Side-chain changes in an antibody Fv against a fimbrial protein

The target is a fimbrial protein from Enterobacteriaceae, and the sequence shown may be one domain of it. The site spans several strands and nearby loops, mixing hydrophobic, polar and acidic side chains. Every structure and every conclusion about binding here comes from computation, not measurement.

Target sequence: MNYRTLLRIVAGGLYMLISGTACSSGNGVEIDVSGTVVASGCDVSSTSQSVPVGDFSSATFKSVNDTSAEKELPITLTNCSSDISGAAVTFSGTADADNADLLALSDTSGTGGMASGVGIEILDPNKKPVALNSLSDEIPLTAGDNALTFYLRYKATQIPVSPGNASSIMYFDLVYQ

Starting Fv: VH: EVQLVESGGGLVQPGGSLRLSCAASEFDLNEYKMSWVRQAPGKGLEWVSVIYIYDFTLYADSVKGRFTISRDSSKNTLYLQMNSLRAEDTAVYYCARPLYVLVFEYWGQGTLVTVSS VL: DIQMTQPPSPLFASVGDRVTITCRASQSIKKYVAWYQQKPGKAPKLLIYKASTLDSGVPSRFSGSGSETEFTLTISSLQPDDFATYYCQQFKSMPGTFGQGTKVEIK

Co-folded model of the target and the binder:
Amino acid sequence: MNYRTLLRIVAGGLYMLISGTACSSGNGVEIDVSGTVVASGCDVSSTSQSVPVGDFSSATFKSVNDTSAEKELPITLTNCSSDISGAAVTFSGTADADNADLLALSDTSGTGGMASGVGIEILDPNKKPVALNSLSDEIPLTAGDNALTFYLRYKATQIPVSPGNASSIMYFDLVYQ
Amino acid sequence: EVQLVESGGGLVQPGGSLRLSCAASEFDLNEYKMSWVRQAPGKGLEWVSVIYIYDFTLYADSVKGRFTISRDSSKNTLYLQMNSLRAEDTAVYYCARPLYVLVFEYWGQGTLVTVSS
Amino acid sequence: DIQMTQPPSPLFASVGDRVTITCRASQSIKKYVAWYQQKPGKAPKLLIYKASTLDSGVPSRFSGSGSETEFTLTISSLQPDDFATYYCQQFKSMPGTFGQGTKVEIK
């Protein structure tokens, strides 16, 4: 039985047979849409959204900086003024203790059992890493509606990664150009 | 016009605690991010902390674990609880309402905290 | 953290002078610099953000320029009210680091 298939077998009292395999029942990364979006810029349609980043297996991470699969984080801006040519985005949150560019996991549900040894990496629409608590590169905007697709993934900060719940929260803000 | 008035500064021994208050007027404090910024005597400015409209908080590394930013929506008042105070925490503390998360457009007049034995 | 460096203070000037204050970032901050004015015993006042955008109510004799790592604040004709200390600040990333300030003093 291969270890990758075991990641999908969660139940059944076969922990000895799935030794070294962990399945996170993690919640998605919640993003509260908040910011100084003013009448002269764009409208942001949501103040909060939940993005399930997905489950991961600790066995997938062999080295620090190994990453999981990516999950899309769409951000929709509407009614953008013709006066703006772009925006930079800041994602704000608690930084990972071992890598300040990554969003730390947090127990958003209060149930405990948190995974450790990973943080959440944010990628811009060009899949370039965006450091937490820092402005991204400028993203071009056009008048009217804009759909900006960011990406989230887990990144190993320590080896071995300890299995558990994987959740967090972050906020974003825009600086219009 | 927006007004911010800090209070609660004073002299305190190292290891002591102090709570600063910032009364806001002409706006609902709960609709904005709010920050504390400090200035040691004769020195430059240092960002201390921010609280978001959903009560998410961030702190400068120099105060993390010792300071707590909070607010009371019923009193339109921002707070900074300062514990385990050190001599290097001696500063004038300003309450600020940012234009962007780190750009401070509105400031109070500040309250002095002196930490000495 | 991104370091912000201003040249040594003080800078001596007379009313009517063109005054230029410089600020250097330890790494690129694009245009994400703000400038503040502070008078003794007073809170700082925001003058400029995004390198060149004047805050509301700021006199047009103040201007800013620069990008990446080198920035300037210019006062085109110094007025008596402009004798103060000027701080630059990067706001590209937390913690939003300030320069040590440049004091403009009467010559």
């Amino acid at each position: 039985m291969n270890y990758r298939t075991l990641l999908r077998i969660v139940a059944g009292g076969l922990y000895m047979l799935i030794s070294g395999t962990a399945c996170s029942s993690g919640n998605g990364v919640e993003i509260d849409v908040s910011g100084t979006v003013v009448a002269s810029g764009c409208d942001v349609s949501s103040t909060s959204q939940s993005v399930p980043v997905g489950d991961f297996s600790s066995a997938t991470f062999k080295s620090v900086n190994d990453t999981s699969a990516e999950k899309e984080l769409p951000i929709t801006l509407t009614n953008c003024s013709s006066d703006i040519s772009g925006a930079a985005v800041t994602f704000s949150g608690t930084a990972d203790a071992d890598n300040a560019d990554l969003l730390a996991l947090s127990d958003t549900s209060g149930t405990g059992g948190m995974a450790s040894g990973v943080g959440i990496e944010i990628l811009d629409p060009n899949k370039k890493p965006v450091a937490l608590n820092s402005l991204s590169d400028e993203i071009p905007l056009t008048a009217g509606d804009n759909a900006l697709t960011f990406y989230l993934r887990y990144k190993a900060t320590q080896i071995p990664v300890s299995p558990g719940n994987a959740s967090s929260i972050m906020y974003f803000d825009l600086v219009y150009q | 016009e927006v007004q911010l008035v800090e209070s609660g500064g004073g002299l305190v021994q190292p290891g002591g605690s102090l709570r600063l208050s910032c009364a806001a007027s002409e706006f609902d404090l709960n609709e904005y991010k709010m920050s504390w910024v400090r200035q040691a005597p004769g020195k430059g400015l240092e960002w201390v902390s921010v609280i978001y409209i959903y009560d998410f908080t961030l702190y400068a590394d120099s105060v993390k674990g010792r300071f707590t930013i909070s607010r009371d929506s019923s009193k339109n008042t921002l707070y900074l609880q300062m514990n385990s105070l050190r001599a290097e925490d001696t500063a004038v503390y300003y309450c600020a309402r940012p234009l962007y998360v780190l750009v401070f457009e509105y400031w109070g007049q500040g309250t002095l905290v002196t930490v000495s034995s | 953290d991104i370091q912000m460096t201003q040249p040594p203070s003080p800078l001596f000037a007379s009313v009517g002078d063109r005054v230029t204050i410089t600020c250097r970032a330890s790494q690129s901050i694009k245009k994400y610099v703000a400038w503040y004015q502070q008078k003794p015993g007073k809170a700082p006042k925001l003058l400029i953000y995004k390198a060149s955008t004047l805050d509301s109510g700021v006199p047009s004799r103040f201007s800013g320029s620069g990008s990446e790592t080198e920035f300037t604040l210019t006062i085109s004709s110094l007025q008596p009210d402009d004798f103060a200390t000027y701080y630059c600040q990067q706001f590209k990333s937390m913690p939003g680091t300030f320069g040590q300030g440049t004091k403009v003093e009467i010559k």

Numbering is sequential along each chain. Each candidate is built on and compared with the baseline, the best design so far.

Candidate 1. Heavy-chain p.Leu58Thr accompanies light-chain p.Phe91Tyr. Leu58 grazes target residues 92–94 and Asn133, while Phe91 rests against target Leu135. Taken together, the changes appear to disfavor predicted binding. Thr58 makes no lasting contact, Tyr91 still meets Leu135, and the pose shifts. Both changes add polarity, but their effects cannot be separated.

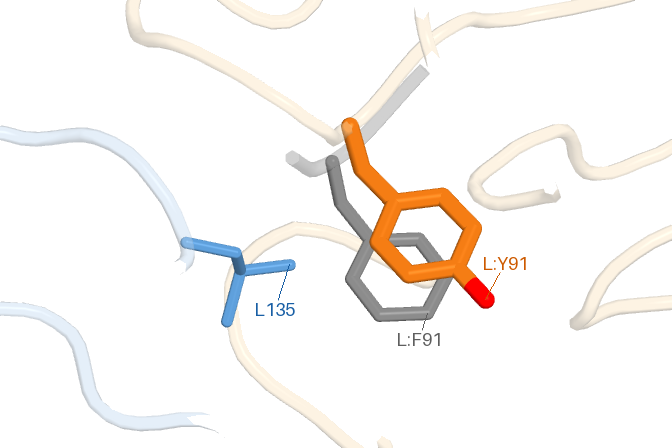
Light-chain p.Phe91Tyr beside target Leu135, with the old side chain gray, the new one orange and target residues blue. Here and below, any dashes link polar atoms that lie close in one sampled model; a bond that most other predictions lack is treated as absent in the text.

Candidate 2. Light-chain p.Lys50Arg is paired with light-chain p.Phe91Tyr. Lys50 lies against target Val175 and hydrogen-bonds to the Tyr176 backbone, while Phe91 contacts Leu135. Applied to the baseline, the pair disfavors modelled binding. Tyr91 keeps its contact, but Arg50 only brushes the target. Light-chain Lys92 loses its bonds to target Ser134, and heavy-chain Lys33 nears the like-charged target Arg4. Arginine's broader tip may fit poorly, though Tyr91 could also be responsible.

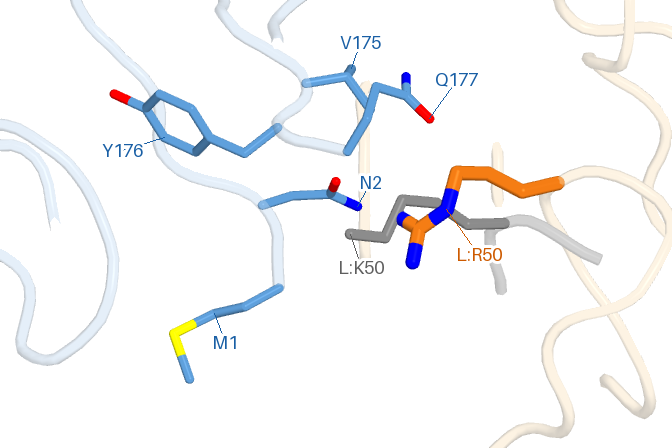
Light-chain p.Lys50Arg near target Val175, Tyr176 and Gln177.

Candidate 3. Heavy-chain p.Tyr100Phe removes the hydroxyl from a CDR-H3 ring that leans on target Val175. With it in place, predicted binding is about the same as for the baseline. Phe100 keeps that contact, suggesting that the hydroxyl contributes little.

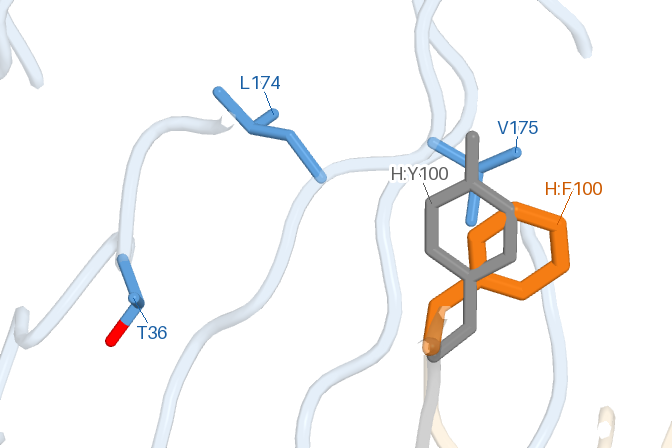
Heavy-chain p.Tyr100Phe near target Leu174 and Val175.

Candidate 4. Light-chain p.Ser93Arg lengthens a CDR-L3 residue that touches target Ser134. Incorporating it is expected to leave affinity essentially unaltered. Arg93 retains the contact and forms a salt bridge with target Asp101. The cost of desolvating the charges and ordering a flexible side chain may cancel the gain.

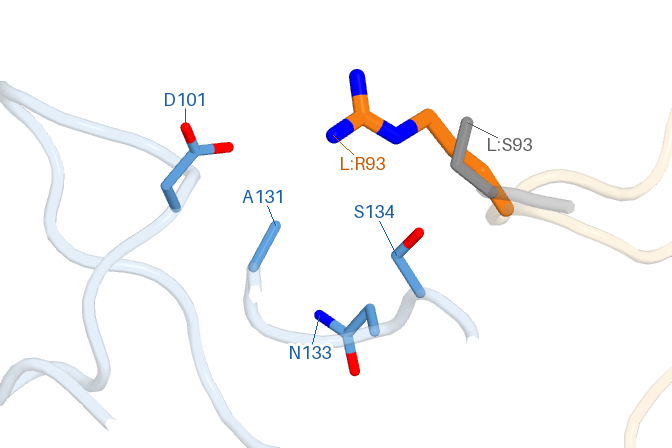
Light-chain p.Ser93Arg near target Asp101 and Ser134.

Candidate 5. Light-chain p.Tyr32Thr replaces a CDR-L1 ring that packs against target Leu135 and hydrogen-bonds to Gln177. Taken on its own, it appears to disfavor predicted binding. Thr32 reaches Leu135 but not Gln177. As the pose shifts, light-chain Lys30, Lys31 and Lys92 lose polar links to target Asp137, Gln177 and Ser134, respectively. The ring probably braces this whole patch. The starting design remains the baseline.

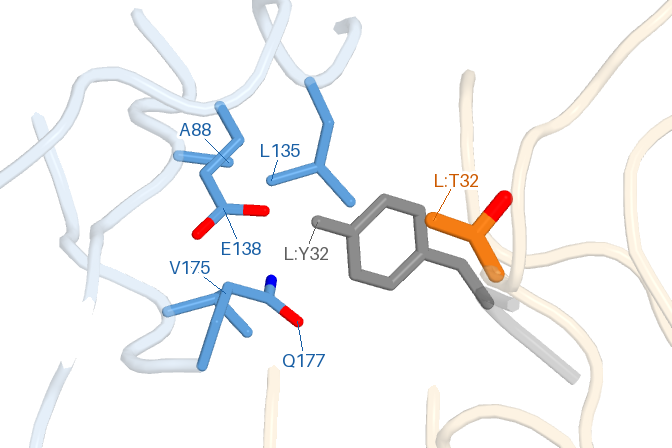
Light-chain p.Tyr32Thr near target Leu135 and Gln177.

Candidate 6. Heavy-chain p.Phe56Val joins light-chain p.Lys31Tyr. Phe56 covers target Ser92, Gly93 and Tyr171, while Lys31 hydrogen-bonds to Gln177. Applied to the baseline, these changes disfavor computed binding. Tyr31 keeps the bond and adds packing, whereas Val56 leaves Ser92 and Gly93 to sit against target Ile169 and Tyr171. Losing the flat ring may be the cost, but neither change is isolated.

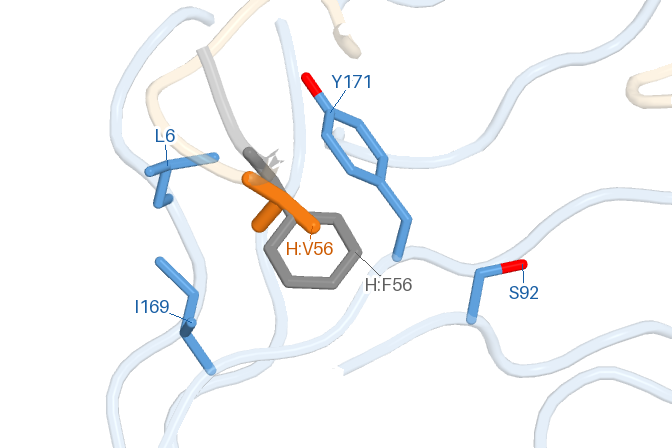
Heavy-chain p.Phe56Val near target Ser92, Ile169 and Tyr171, with the old binder laid onto the new pose.

Candidate 7. Heavy-chain p.Tyr52Phe comes with light-chain p.Tyr32Leu. Tyr52 hydrogen-bonds to target Ser92 and packs against it and Tyr171, while Tyr32 engages Leu135 and Gln177. With both changes in place, predicted binding is much weaker than for the baseline. The new residues keep the packing but cannot make the hydrogen bonds. The neighboring light-chain links break as they did with Thr32, so the missing ring is a suspect.

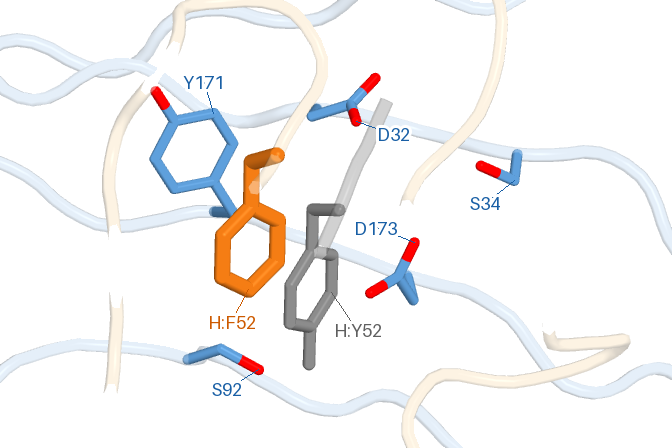
Heavy-chain p.Tyr52Phe near target Ser92 and Tyr171.

Candidate 8. Heavy-chain p.Tyr100Phe is combined with light-chain p.Tyr32Leu, altering the rings that meet target Val175 and Leu135. Incorporating both is predicted to reduce affinity sharply. Those contacts survive, but polar links to target Gln177, Asp137 and Ser134 are lost. Since Phe100 alone is neutral, Leu32 is the likely cause: hydrophobicity seems insufficient without the ring's shape.

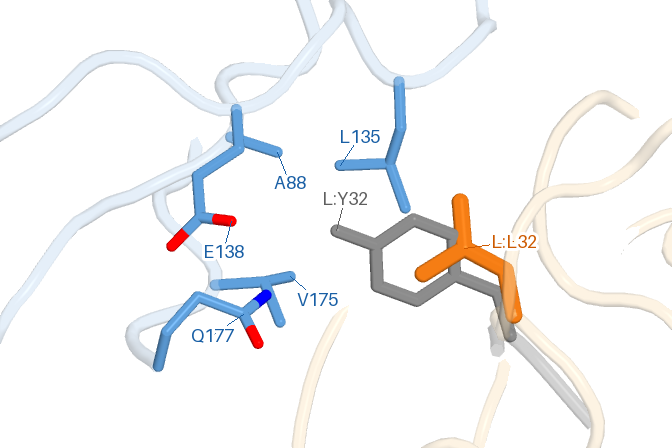
Light-chain p.Tyr32Leu near target Leu135 and Gln177.

Candidate 9. Heavy-chain p.Tyr54Ile accompanies light-chain p.Tyr32Thr. Tyr54 lies against target Ser34 and Tyr171, and Tyr32 against Leu135 and Gln177. Taken together, the changes appear to disfavor modelled binding. Ile54 finds no stable contact, and Thr32 again loosens the light-chain network. Thr32 is already unfavorable alone, so the effect of Ile54 is unclear.

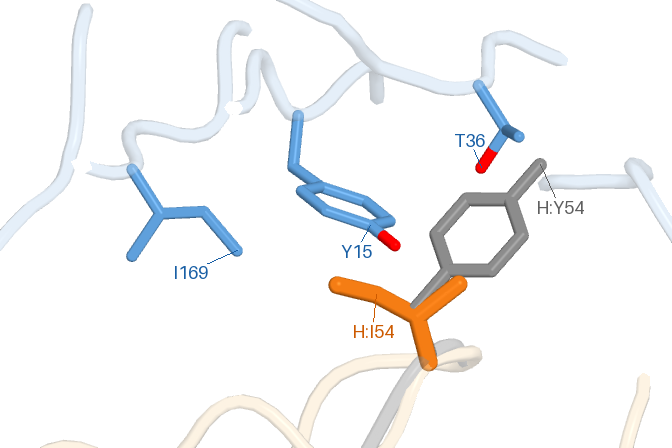
Heavy-chain p.Tyr54Ile near target Thr36 and Ile169, with the old binder laid onto the new pose.

Candidate 10. Heavy-chain p.Tyr54Gln is paired with light-chain p.Met94Leu. Tyr54 touches target Ser34 and Tyr171, while Met94 packs against Asn133 and shares a backbone hydrogen bond with it. Applied to the baseline, the pair favors predicted binding. In a shifted pose, Gln54 keeps Tyr171 and Leu94 keeps its Asn133 interactions. The contacts do not explain the gain, and neither change can be credited alone. Both carry forward in the new baseline.

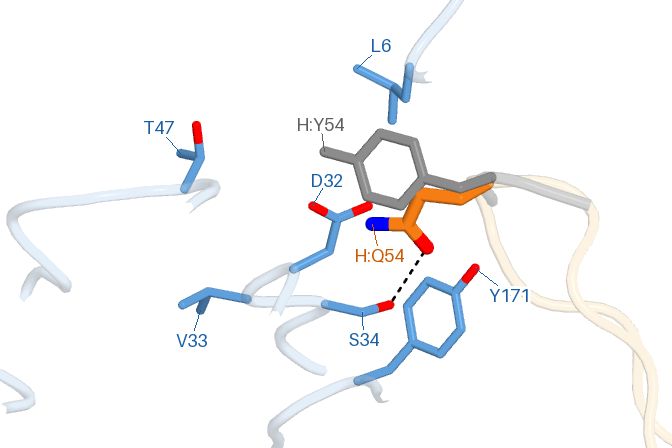
Heavy-chain p.Tyr54Gln near target Ser34 and Tyr171.

Candidate 11. Heavy-chain p.Ile53Pro alters a CDR-H2 residue with no persistent target contact. With it in place, computed binding is about the same as for the baseline. Pro53 also stays clear, while heavy-chain Tyr52 trades packing on target Ser92 for a hydrogen bond to Asp173, perhaps an even exchange. Ile53 is retained.

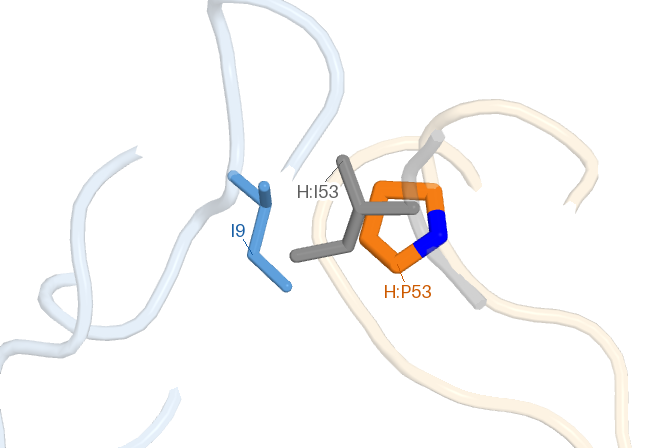
Heavy-chain p.Ile53Pro and target Ile9, with the old binder laid onto the new pose.

Candidate 12. Heavy-chain p.Tyr100Trp joins light-chain p.Lys30Arg. Tyr100 rests on target Val175, and Lys30 forms a salt bridge with Asp137. Incorporating both is not expected to alter affinity appreciably. The old contacts persist, Trp100 adds a hydrogen bond to the target Leu174 backbone, and Arg30 adds packing against Asp137. Extra contacts need not bring a net gain, and neither change is kept.

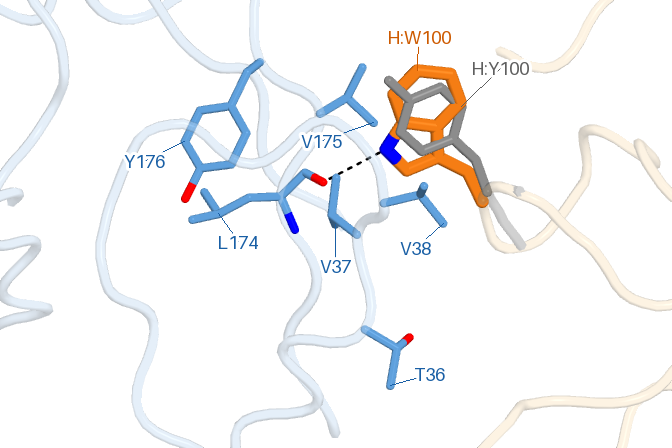
Heavy-chain p.Tyr100Trp near target Leu174 and Val175.

Candidate 13. Heavy-chain p.Lys33His replaces the CDR-H1 lysine that forms a salt bridge with target Asp173. Taken on its own, it appears to favor predicted binding. His33 both hydrogen-bonds to Asp173 and packs against it. Heavy-chain Val101 now meets Asp173, light-chain Lys50 packs against target Val175, and light-chain Ser93 bonds to Ser134, although heavy-chain Tyr52 leaves target Tyr171. The compact ring may let the surfaces seat more closely. This becomes the baseline.

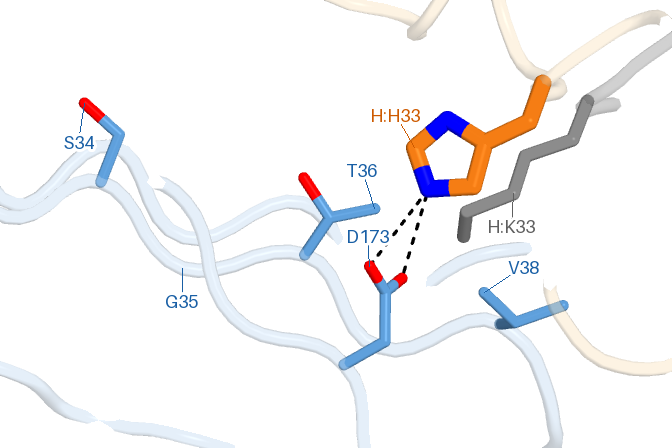
Heavy-chain p.Lys33His near target Thr36 and Asp173.

Candidate 14. Heavy-chain p.Tyr52Lys comes with light-chain p.Tyr32Asn. Tyr52 packs against and bonds to target Ser92, while Tyr32 engages Leu135 and Gln177. Applied to the baseline, the pair disfavors modelled binding. Lys52 swaps its hydrogen bond for a salt bridge with target Asp173. Asn32 keeps only Leu135, and light-chain Lys31, Lys50 and Lys92 lose contacts. This resembles earlier ring losses at position 32, though Lys52 may contribute.

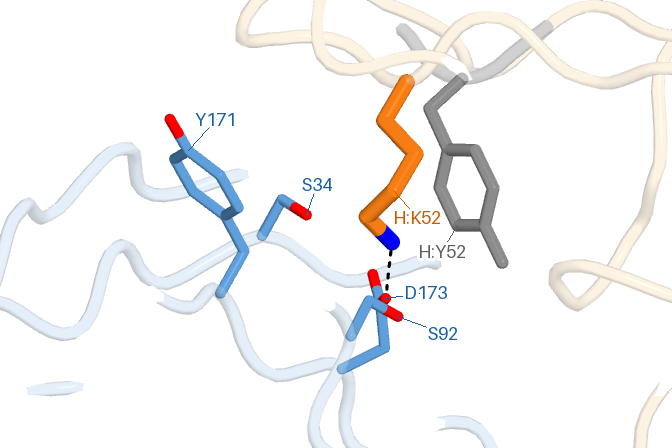
Heavy-chain p.Tyr52Lys near target Ser92 and Asp173.

Candidate 15. Heavy-chain p.Phe56Val is combined with light-chain p.Tyr32Glu. Phe56 covers target Ser92, Gly93 and Tyr171, while Tyr32 meets Leu135 and Gln177. With both changes in place, predicted binding is far weaker than for the baseline. The complex is too uncertain for contacts to be read. Removing both rings and placing a charge beside hydrophobic Leu135 are plausible causes.

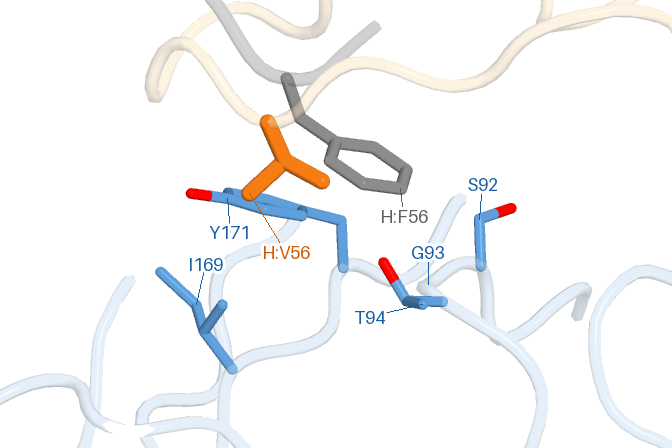
Heavy-chain p.Phe56Val near target Ser92, Gly93 and Tyr171.

Candidate 16. Heavy-chain p.Pro98Asp accompanies light-chain p.Tyr32Phe. Pro98 has no regular target contact, while Tyr32 touches target Leu135 and bonds to Gln177. Incorporating both is predicted to leave affinity about unchanged. Asp98 stays clear of the target, and heavy-chain Val101 loses Asp173. Phe32 gives up the hydrogen bond but packs against target Ala88 and Leu135, suggesting that the ring matters more than its hydroxyl. Neither change is kept.

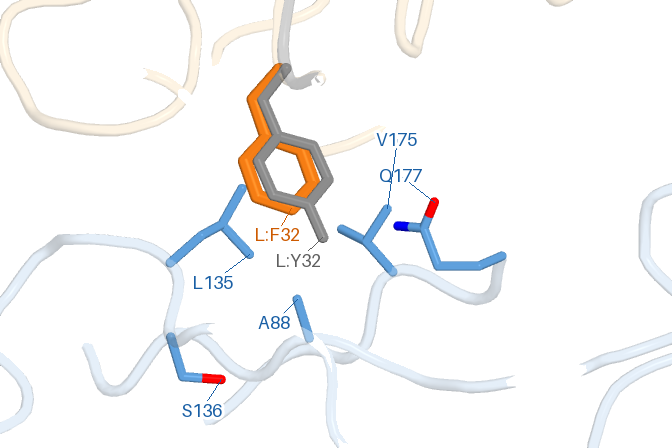
Light-chain p.Tyr32Phe near target Ala88, Leu135 and Gln177, with the old binder laid onto the new pose.

The best design overall is candidate 13, carrying heavy-chain p.Lys33His and p.Tyr54Gln with light-chain p.Met94Leu. Its interface is confidently modelled, and it is predicted to bind better than the starting design.

Final Fv: VH: EVQLVESGGGLVQPGGSLRLSCAASEFDLNEYHMSWVRQAPGKGLEWVSVIYIQDFTLYADSVKGRFTISRDSSKNTLYLQMNSLRAEDTAVYYCARPLYVLVFEYWGQGTLVTVSS VL: DIQMTQPPSPLFASVGDRVTITCRASQSIKKYVAWYQQKPGKAPKLLIYKASTLDSGVPSRFSGSGSETEFTLTISSLQPDDFATYYCQQFKSLPGTFGQGTKVEIK

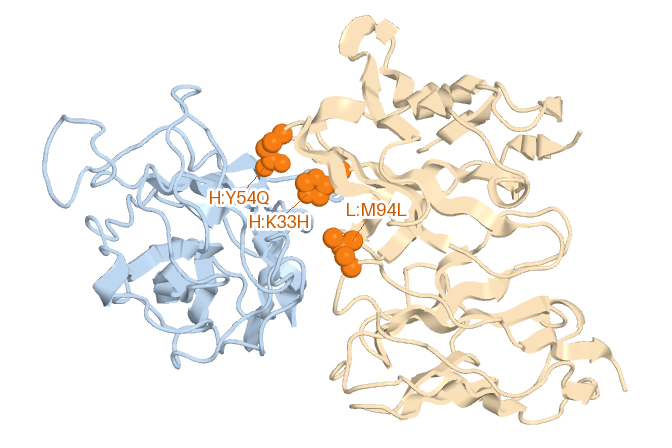
The final complex, with the target pale blue, the binder pale orange and side chains that differ from the start as orange spheres.

For this target, the predictions favor an aromatic ring at light-chain 32 against target Leu135, flanked by light-chain Lys31 and Lys50 at target residues 175–177 and by light-chain residues 92–94 bonding along target residues 133–135. On the heavy chain, they favor histidine over lysine at 33 facing target Asp173, and tolerate either tyrosine or phenylalanine at 100 over Val175. Heavy-chain Gln54 and light-chain Leu94 are favored as a pair. Heavy-chain Tyr52 and Phe56 near target Ser92, and light-chain Phe91 at Leu135, seem worth keeping, though they are only ever changed alongside other residues. Above all, the predictions argue against non-aromatic residues at light-chain 32, and against assuming that an added salt bridge will strengthen binding.